Q: The target is a bacterial pentapeptide repeat-containing protein: MKKLVLLPFTIVLLTTPVLAYKQADLDKLRATNKCARCDLRGADLSNANLRKAELHEADLSEANLPGADLSQAILYKASLYKANLYRANLKKADLKRANLFNALLRGATLDSADLMNAEFCNTILPSGNPTFKDC

The starting binder is a nanobody, numbered sequentially: QVQLQESGGGLVQAGGSLRLSCAASGTVSSIYVMGWYRQAPGKEREFVATITKDGSTNYADSVKGRFTISRDNAKNTVYLQMNSLKPEDTAVYYCAVIRKGRKGEVYWGQGTQVTVSS

This is the structural model for those sequences.
Amino acid sequence: MKKLVLLPFTIVLLTTPVLAYKQADLDKLRATNKCARCDLRGADLSNANLRKAELHEADLSEANLPGADLSQAILYKASLYKANLYRANLKKADLKRANLFNALLRGATLDSADLMNAEFCNTILPSGNPTFKDC
Amino acid sequence: QVQLQESGGGLVQAGGSLRLSCAASGTVSSIYVMGWYRQAPGKEREFVATITKDGSTNYADSVKGRFTISRDNAKNTVYLQMNSLKPEDTAVYYCAVIRKGRKGEVYWGQGTQVTVSS
């Protein structure tokens, strides 16, 4: 009756897979401006200075980016699914093959951004009008 | 084929409320986005509100805070609750439906008139 192993220090690491950023990745981004392939889902990046950030293939789904400066950021193949980009600066950003489904771009600037093969469905464009182009 | 039937329009005093409904029928299984547009006399049709199947909403700035879009997926029906109506909200309101895999094709209802008197 004395074979009590370390009870029930169950793994408290309940994986909540939905929209939870990885803290180490957010710290890396803030420290280095580089976070390729990172998990940044739902991160609060309001008004962040992300100019020239390396974010290719990052998961920014549901990230809060209102007013963020993403000018010249590398977002190739990034997920911006349901991201809030209200009034964000995306001037000259590389958004090739980015997923912009359900993203909010009202008031954002996309001047000289590369949108080749970026995907749009129910995306609010800078004008405030939705597009369904890639549904 | 998707067929759309709007209802709930009418004449209302400024400050009043109306609730629009739009029921979709036919081949409804792939409906992803439902929404509302409006067209005032002499103007182009403009976006009012959209809602996705998972409940994500978007609104035109002119109606935000006054209008609420909702949907009942089981009935394939979208609603527009319009509060604090203004004369500039006077228009024909059109139901819009977008199906997945149709390259952005929009299916339109025939429209319902909303008239807001001062």
């Amino acid at each position: 009756m004395k074979k009590l192993v370390l009870l029930p220090f169950t793994i408290v690491l309940l994986t909540t897979p939905v929209l939870a950023y990885k803290q180490a990745d957010l710290d890396k981004l803030r420290a280095t401006n580089k976070c390729a392939r990172c998990d940044l889902r739902g991160a609060d990046l309001s008004n962040a200075n992300l100019r020239k950030a390396e974010l290719h293939e990052a998961d920014l789904s549901e990230a809060n980016l209102p007013g963020a400066d993403l000018s010249q950021a590398i977002l190739y193949k990034a997920s911006l699914y349901k991201a809030n980009l209200y009034r964000a600066n995306l001037k000259k950003a590389d958004l090739k093959r980015a997923n912009l489904f359900n993203a909010l771009l009202r008031g954002a600037t996309l001047d000289s951004a590369d949108l080749m093969n970026a995907e749009f469905c129910n995306t609010i464009l800078p004008s405030g009008n939705p597009t369904f182009k890639d549904c | 084929q998707v067929q759309l039937q709007e209802s709930g329009g009418g004449l209302v005093q400024a400050g009043g409320s109306l609730r629009l409904s739009c029921a979709a029928s036919g081949t409804v299984s792939s409906i992803y986005v439902m929404g509302w547009y409006r067209q005032a006399p002499g103007k182009e049709r403009e976006f009012v509100a959209t809602i996705t199947k998972d409940g994500s909403t978007n609104y035109a700035d002119s109606v935000k805070g006054r209008f609420t879009i909702s949907r009942d997926n089981a009935k394939n029906t979208v609603y527009l609750q319009m509060n604090s109506l203004k004369p500039e909200d006077t228009a024909v309101y059109y139901c819009a439906v977008i199906r997945k895999g149709r390259k952005g094709e929009v299916y339109w209802g025939q429209g319902t008139q909303v008239t807001v008197s001062s």

A: The structures and binding effects, however plausible, are computed rather than measured.

Q: What happens with I98→V, R99→L and E105→P in the binder's CDR3?

A: I98 rests against target F132 and C135, while the other two have no steady contact. Predicted binding is much weaker, with no reliable placement on the target. Proline may restrict the loop's shape, but the three effects cannot be separated.

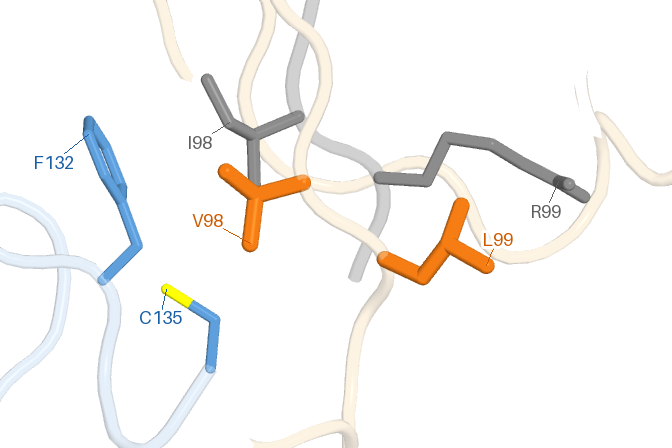
I98→V and R99→L near target F132 and C135, with old side chains gray, new ones orange and target residues blue. Each close-up shows one of several predicted models, with close polar atoms joined by dashes; the text counts only contacts that most of the models share.

Q: How about Y32→K, T50→R and S56→N, again on the starting design?

A: Y32 touches target C121, T50 hydrogen-bonds to N122 and lies against F132, and S56 hydrogen-bonds to K82. The variant ranks worse, and its position is uncertain. Arginine may be too long for the space threonine occupies.

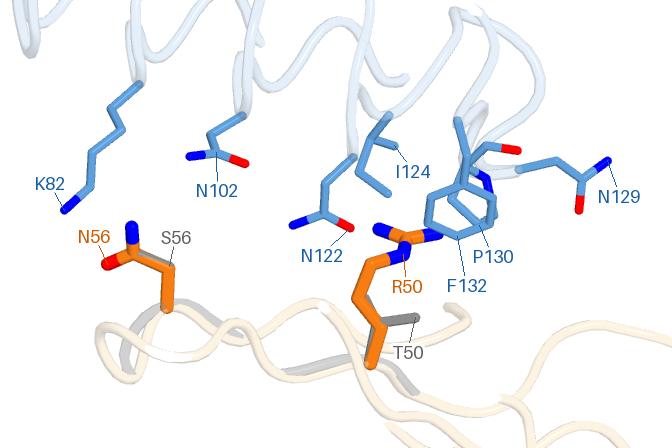
T50→R and S56→N overlaid on the earlier pose, near target K82, N122 and F132.

Q: And N58→S, Y59→F and I98→M?

A: N58 contacts target I124, Y59 has a backbone hydrogen bond to R106, and I98 meets F132 and C135. This combination comes out far behind in the prediction. Without a dependable model of the complex, the cause stays open.

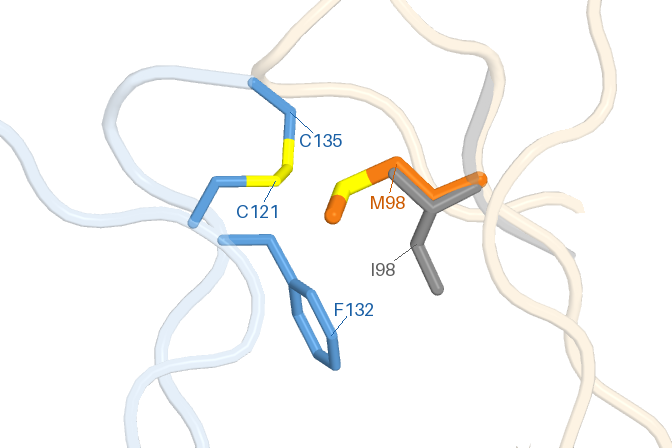
I98→M superimposed on the earlier pose, beside target C121, F132 and C135.

Q: What do S56→I, N58→R and K100→R do?

A: In CDR2, S56 hydrogen-bonds to target K82 and N58 touches I124; in CDR3, K100 only grazes C135. Predicted binding is much stronger, and this variant becomes the current lead.

I56 now lies against target K82 and N102. R58 keeps the I124 contact and adds a hydrogen bond to the N102 backbone, while R100 rests on C135 and bonds to its backbone. Arginine's reach and hydrogen-bond donors probably suit these exposed loop backbones, though no single substitution can take the credit.

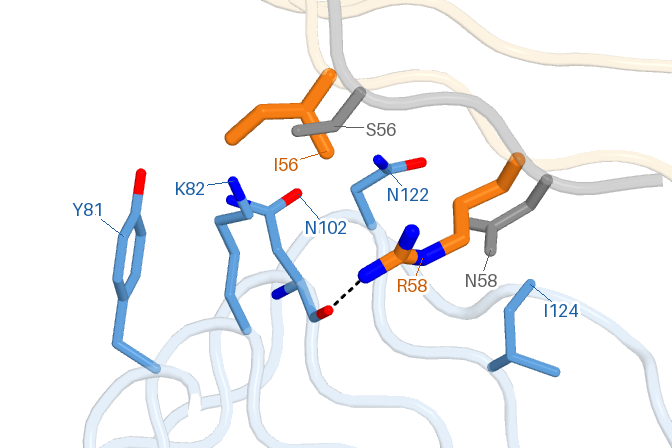
N58→R and S56→I near target K82, N102 and I124.

Q: Building on that lead, what about V33→I, T50→L and R100→K?

A: V33 and T50 both touch target F132, T50 bonds to N122, and R100 bonds to the C135 backbone. The variant is predicted to bind much worse and has no convincing pose. Leucine lacks threonine's hydroxyl, and two enlarged side chains may crowd F132.

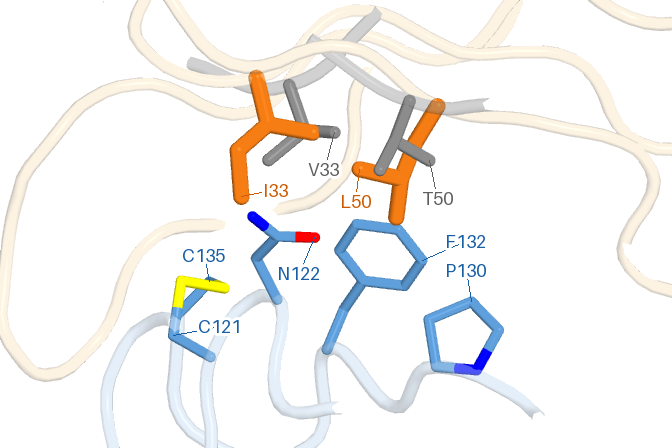
V33→I and T50→L beside target N122 and F132.

Q: How does the lead respond to T52→L, R58→F and G104→S?

A: T52 sits against target N122, R58 engages N102 and I124, and G104 brushes F132 and K133. The result ranks far worse. Its contacts are uncertain, but phenylalanine cannot supply arginine's side-chain hydrogen bond, and leucine may fit poorly beside the polar N122.

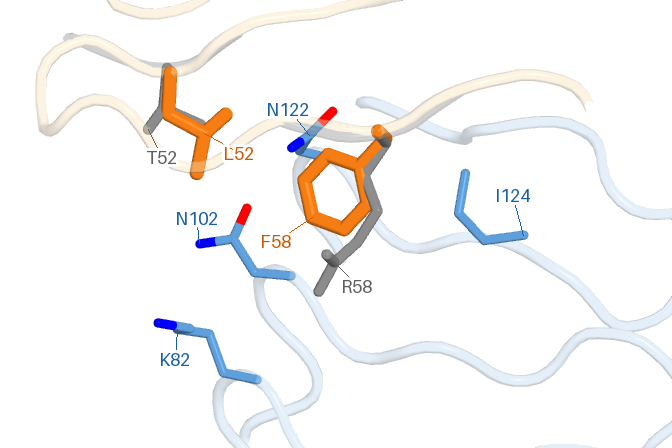
R58→F and T52→L placed on the earlier pose, near target N102, N122 and I124.

Q: What if T52→L comes with V33→M and G101→M instead?

A: T52 contacts target N122, V33 contacts F132, and G101 makes a backbone-to-backbone hydrogen bond with C135. This set underperforms heavily in silico, with no trustworthy placement. All three side chains grow, so crowding is a plausible cause.

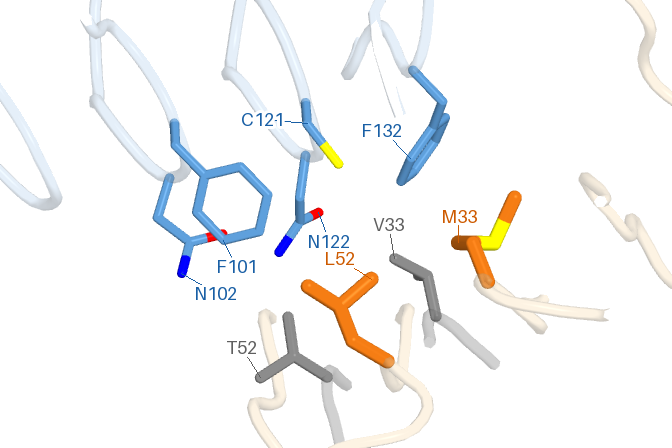
T52→L and V33→M near target C121, N122 and F132.

Q: How do R58→Y, Y59→Q and I98→F fare?

A: R58 bonds to the target's N102 backbone and touches I124, Y59 only skims R106 in this lead, and I98 meets F132 and C135. Predicted binding is weaker.

Y58 keeps the hydrogen bond and spreads across target N102, L104, N122 and I124, Q59 still skims R106, and binder K103 gains contact with D134. However, F98 loses C135, and the binder's framework residues F47 and D61 lose their packing against I124 and R106, respectively. The aromatic rings may shift how the binder sits, so that local gains cost contacts elsewhere.

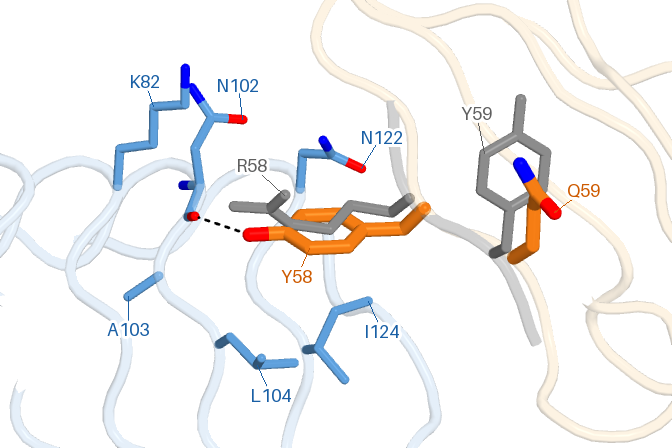
R58→Y and Y59→Q with target N102, L104, N122 and I124.

Q: What about I56→V, R58→I and R99→N?

A: I56 lies against target K82 and N102, R58 engages N102 and I124, and R99 hardly reaches C135. The variant comes out behind in the prediction. V56 and N99 keep the same partners, while I58 touches N122 and I124 but makes no bond to N102. That missing hydrogen bond may contribute.

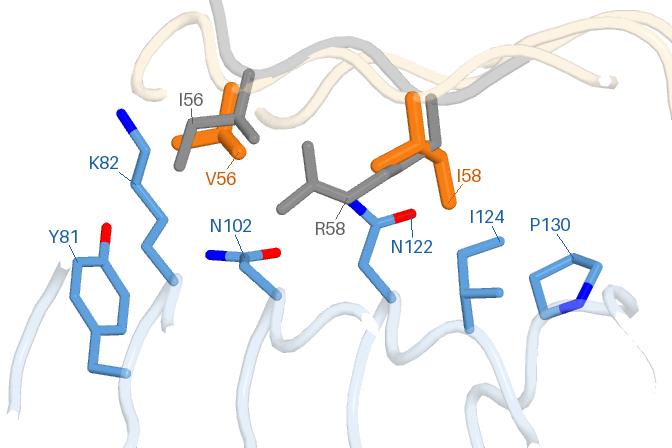
R58→I and I56→V near target K82, N102, N122 and I124.

Q: Within CDR3, what follows from R99→I, R100→Y and V106→T?

A: R100 rests on target C135 and bonds to its backbone, whereas R99 only grazes C135 and V106 grazes F132. The ranking is much worse, and no clear pose emerges. Losing R100 is a reasonable suspect, since it has the firmest contact of the three.

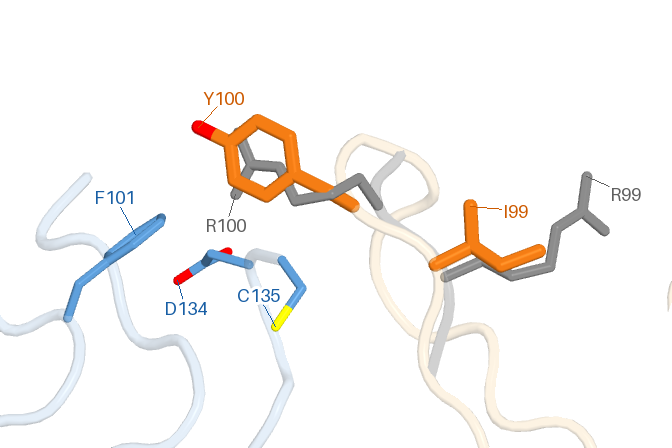
R100→Y and R99→I near target F101, D134 and C135.

Q: And T50→S, K103→Q and V106→F?

A: T50 bonds to target N122 and touches F132; K103 brushes F132 and K133, and V106 brushes F132. Binding is predicted to be far weaker, with the geometry unresolved. Serine keeps a hydroxyl, but all three substitutions alter the surroundings of F132, which may spoil the fit around its ring.

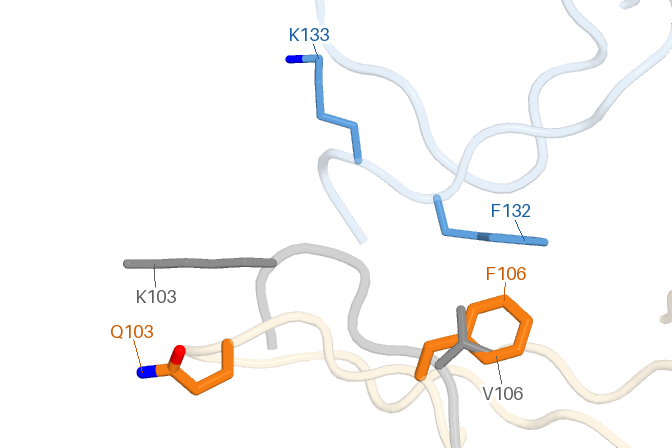
K103→Q and V106→F overlaid on the earlier pose, beside target F132 and K133.

Q: What comes of R100→K, G101→R and G104→S?

A: R100 and G101 both hydrogen-bond to the target's C135 backbone, and G104 lightly touches F132 and K133. This variant falls far behind in the prediction and cannot be placed reliably. Replacing two glycines may limit how CDR3 bends, and lysine may not reproduce arginine's bonding geometry.

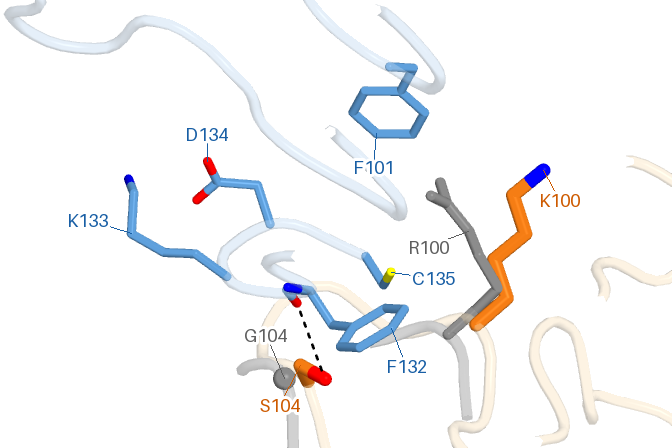
G104→S and R100→K near target F132, K133 and C135.

Q: Suppose G101→R is combined with V33→I and I56→V?

A: G101 bonds to target C135, V33 touches F132, and I56 touches K82 and N102. The combination ranks worse. R101 preserves the backbone bond, so that bond does not require glycine. V56 keeps its partners and I33 adds N122, but binder R100 loses its own bond to C135, perhaps disturbed by its larger neighbour.

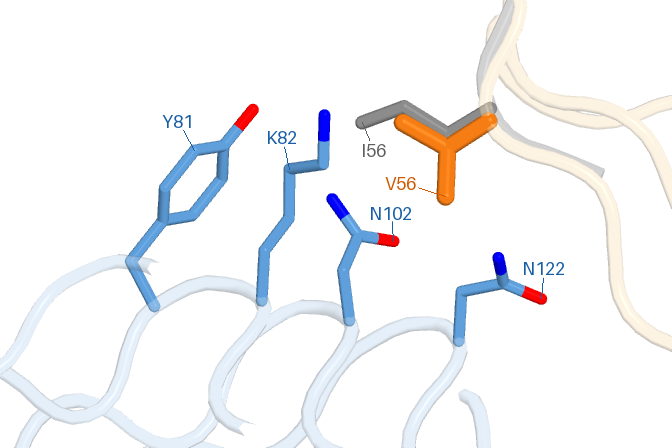
I56→V beside target Y81, K82 and N102.

Q: What is the effect of R58→N, I98→L and R100→E?

A: The two arginines bond to the target backbone at N102 and C135, and I98 lies against F132 and C135. The variant is predicted to bind far worse. No dependable pose shows why, but both arginines are gone, and glutamate's side chain cannot donate a hydrogen bond to a backbone oxygen.

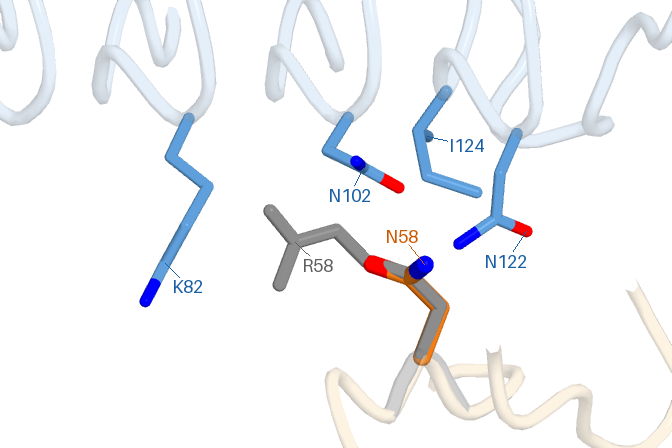
R58→N superimposed on the earlier pose, near target N102 and I124.

Q: How about Y32→H, I98→L and G101→W?

A: Y32 contacts target C121, I98 contacts F132 and C135, and G101 pairs with the C135 backbone. In silico, this underperforms by a wide margin, leaving the contacts unknown. Tryptophan may be too bulky at this close approach, though the other substitutions could also matter.

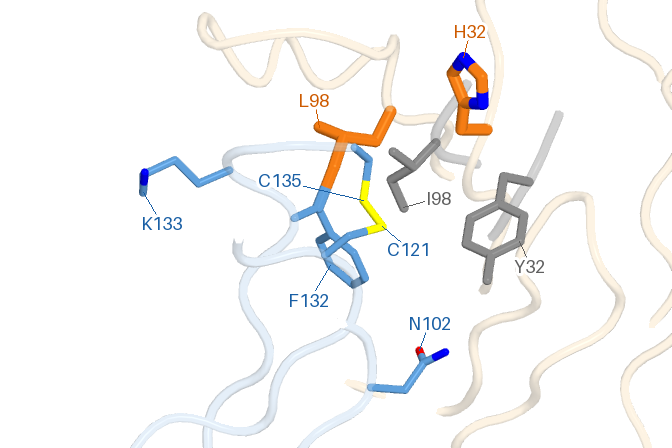
I98→L and Y32→H near target C121, F132 and C135.

Q: And I98→L alongside I56→A and K103→R?

A: I98 meets target F132 and C135, I56 covers K82 and N102, and K103 skims F132 and K133. Predicted binding is much weaker, without a credible pose. Alanine offers less packing surface than isoleucine. Every variant with L98 also ranks far worse, hinting that its branching fits poorly, although it never appears alone.

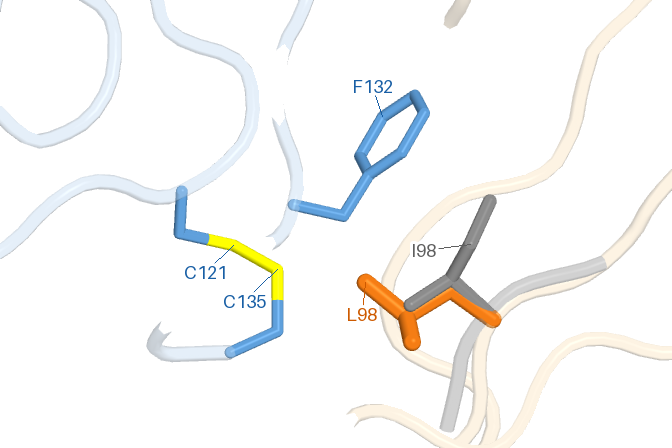
I98→L placed on the earlier pose, beside target C121, F132 and C135.

Q: What do T52→G, Y59→R and R99→Y bring?

A: T52 rests against target N122, while Y59 and R99 have only glancing contact with R106 and C135. The variant ranks far worse. R59 and Y99 remain peripheral, and G52 now scarcely reaches N122. Lost packing there, or a looser CDR2, could explain the drop.

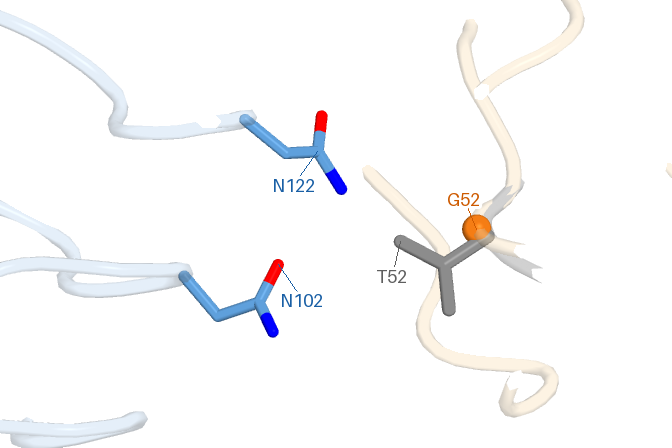
T52→G near target N102 and N122.

Q: What happens with I98→V, K103→G and E105→R?

A: I98 contacts target F132 and C135, K103 grazes F132 and K133, and E105 has no steady partner. This variant outperforms the current lead in silico, and its substitutions are kept.

V98 retains both contacts, G103 only brushes K133, and R105 makes no steady contact. The binder's unchanged V106 now settles against F132. A smaller residue at 98 and a flexible glycine may let CDR3 close around that ring. I98→V also appears in the much weaker variant with L99 and P105, so the accompanying sequence evidently matters.

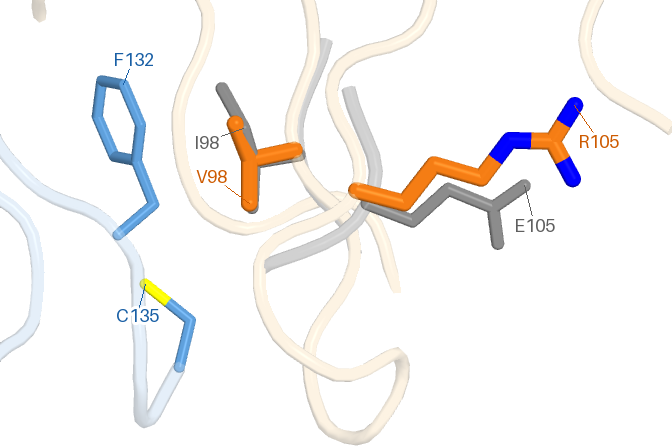
I98→V and E105→R with target F132 and C135.

Q: Which design ranks best overall?

A: The one carrying S56→I, N58→R, I98→V, K100→R, K103→G and E105→R. It is predicted to bind far better than the start, with a confidently modelled interface.

Its sequence is: QVQLQESGGGLVQAGGSLRLSCAASGTVSSIYVMGWYRQAPGKEREFVATITKDGITRYADSVKGRFTISRDNAKNTVYLQMNSLKPEDTAVYYCAVVRRGRGGRVYWGQGTQVTVSS

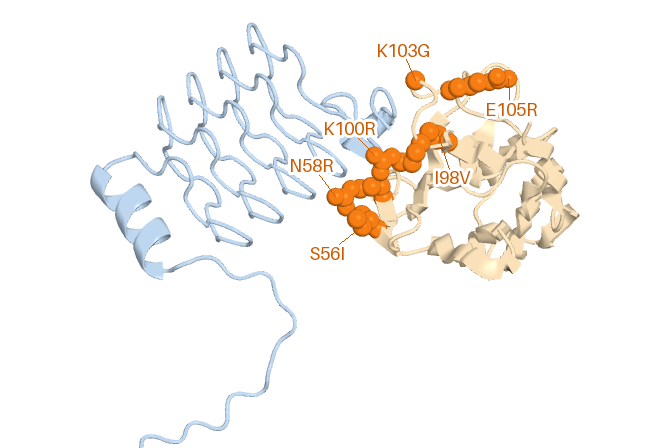
The whole final complex, with the target pale blue, the binder pale orange and side chains that differ from the start as orange spheres.

Q: What does this target want from a binder?

A: The predictions favor compact, beta-branched side chains around target F132: binder V33, T50, V98 and V106, with isoleucine also workable at 98. Beside target N122, they favor threonine at 50 for its hydrogen bond and at 52 for packing.

They also favor hydrogen bonds to the target's backbone, from R58 to N102 and from R100 and G101 to C135, along with a hydrophobic I56 against K82 and N102. Binder Y32 on C121, F47 on I124 and P130, and the salt bridge from D61 to R106 complete the modelled interface.

Variants fare worse when they replace either threonine or either of those arginines, shrink I56, enlarge V33 or G101, or put leucine, methionine or phenylalanine at 98. Since substitutions always come in groups, these are patterns to avoid rather than isolated effects.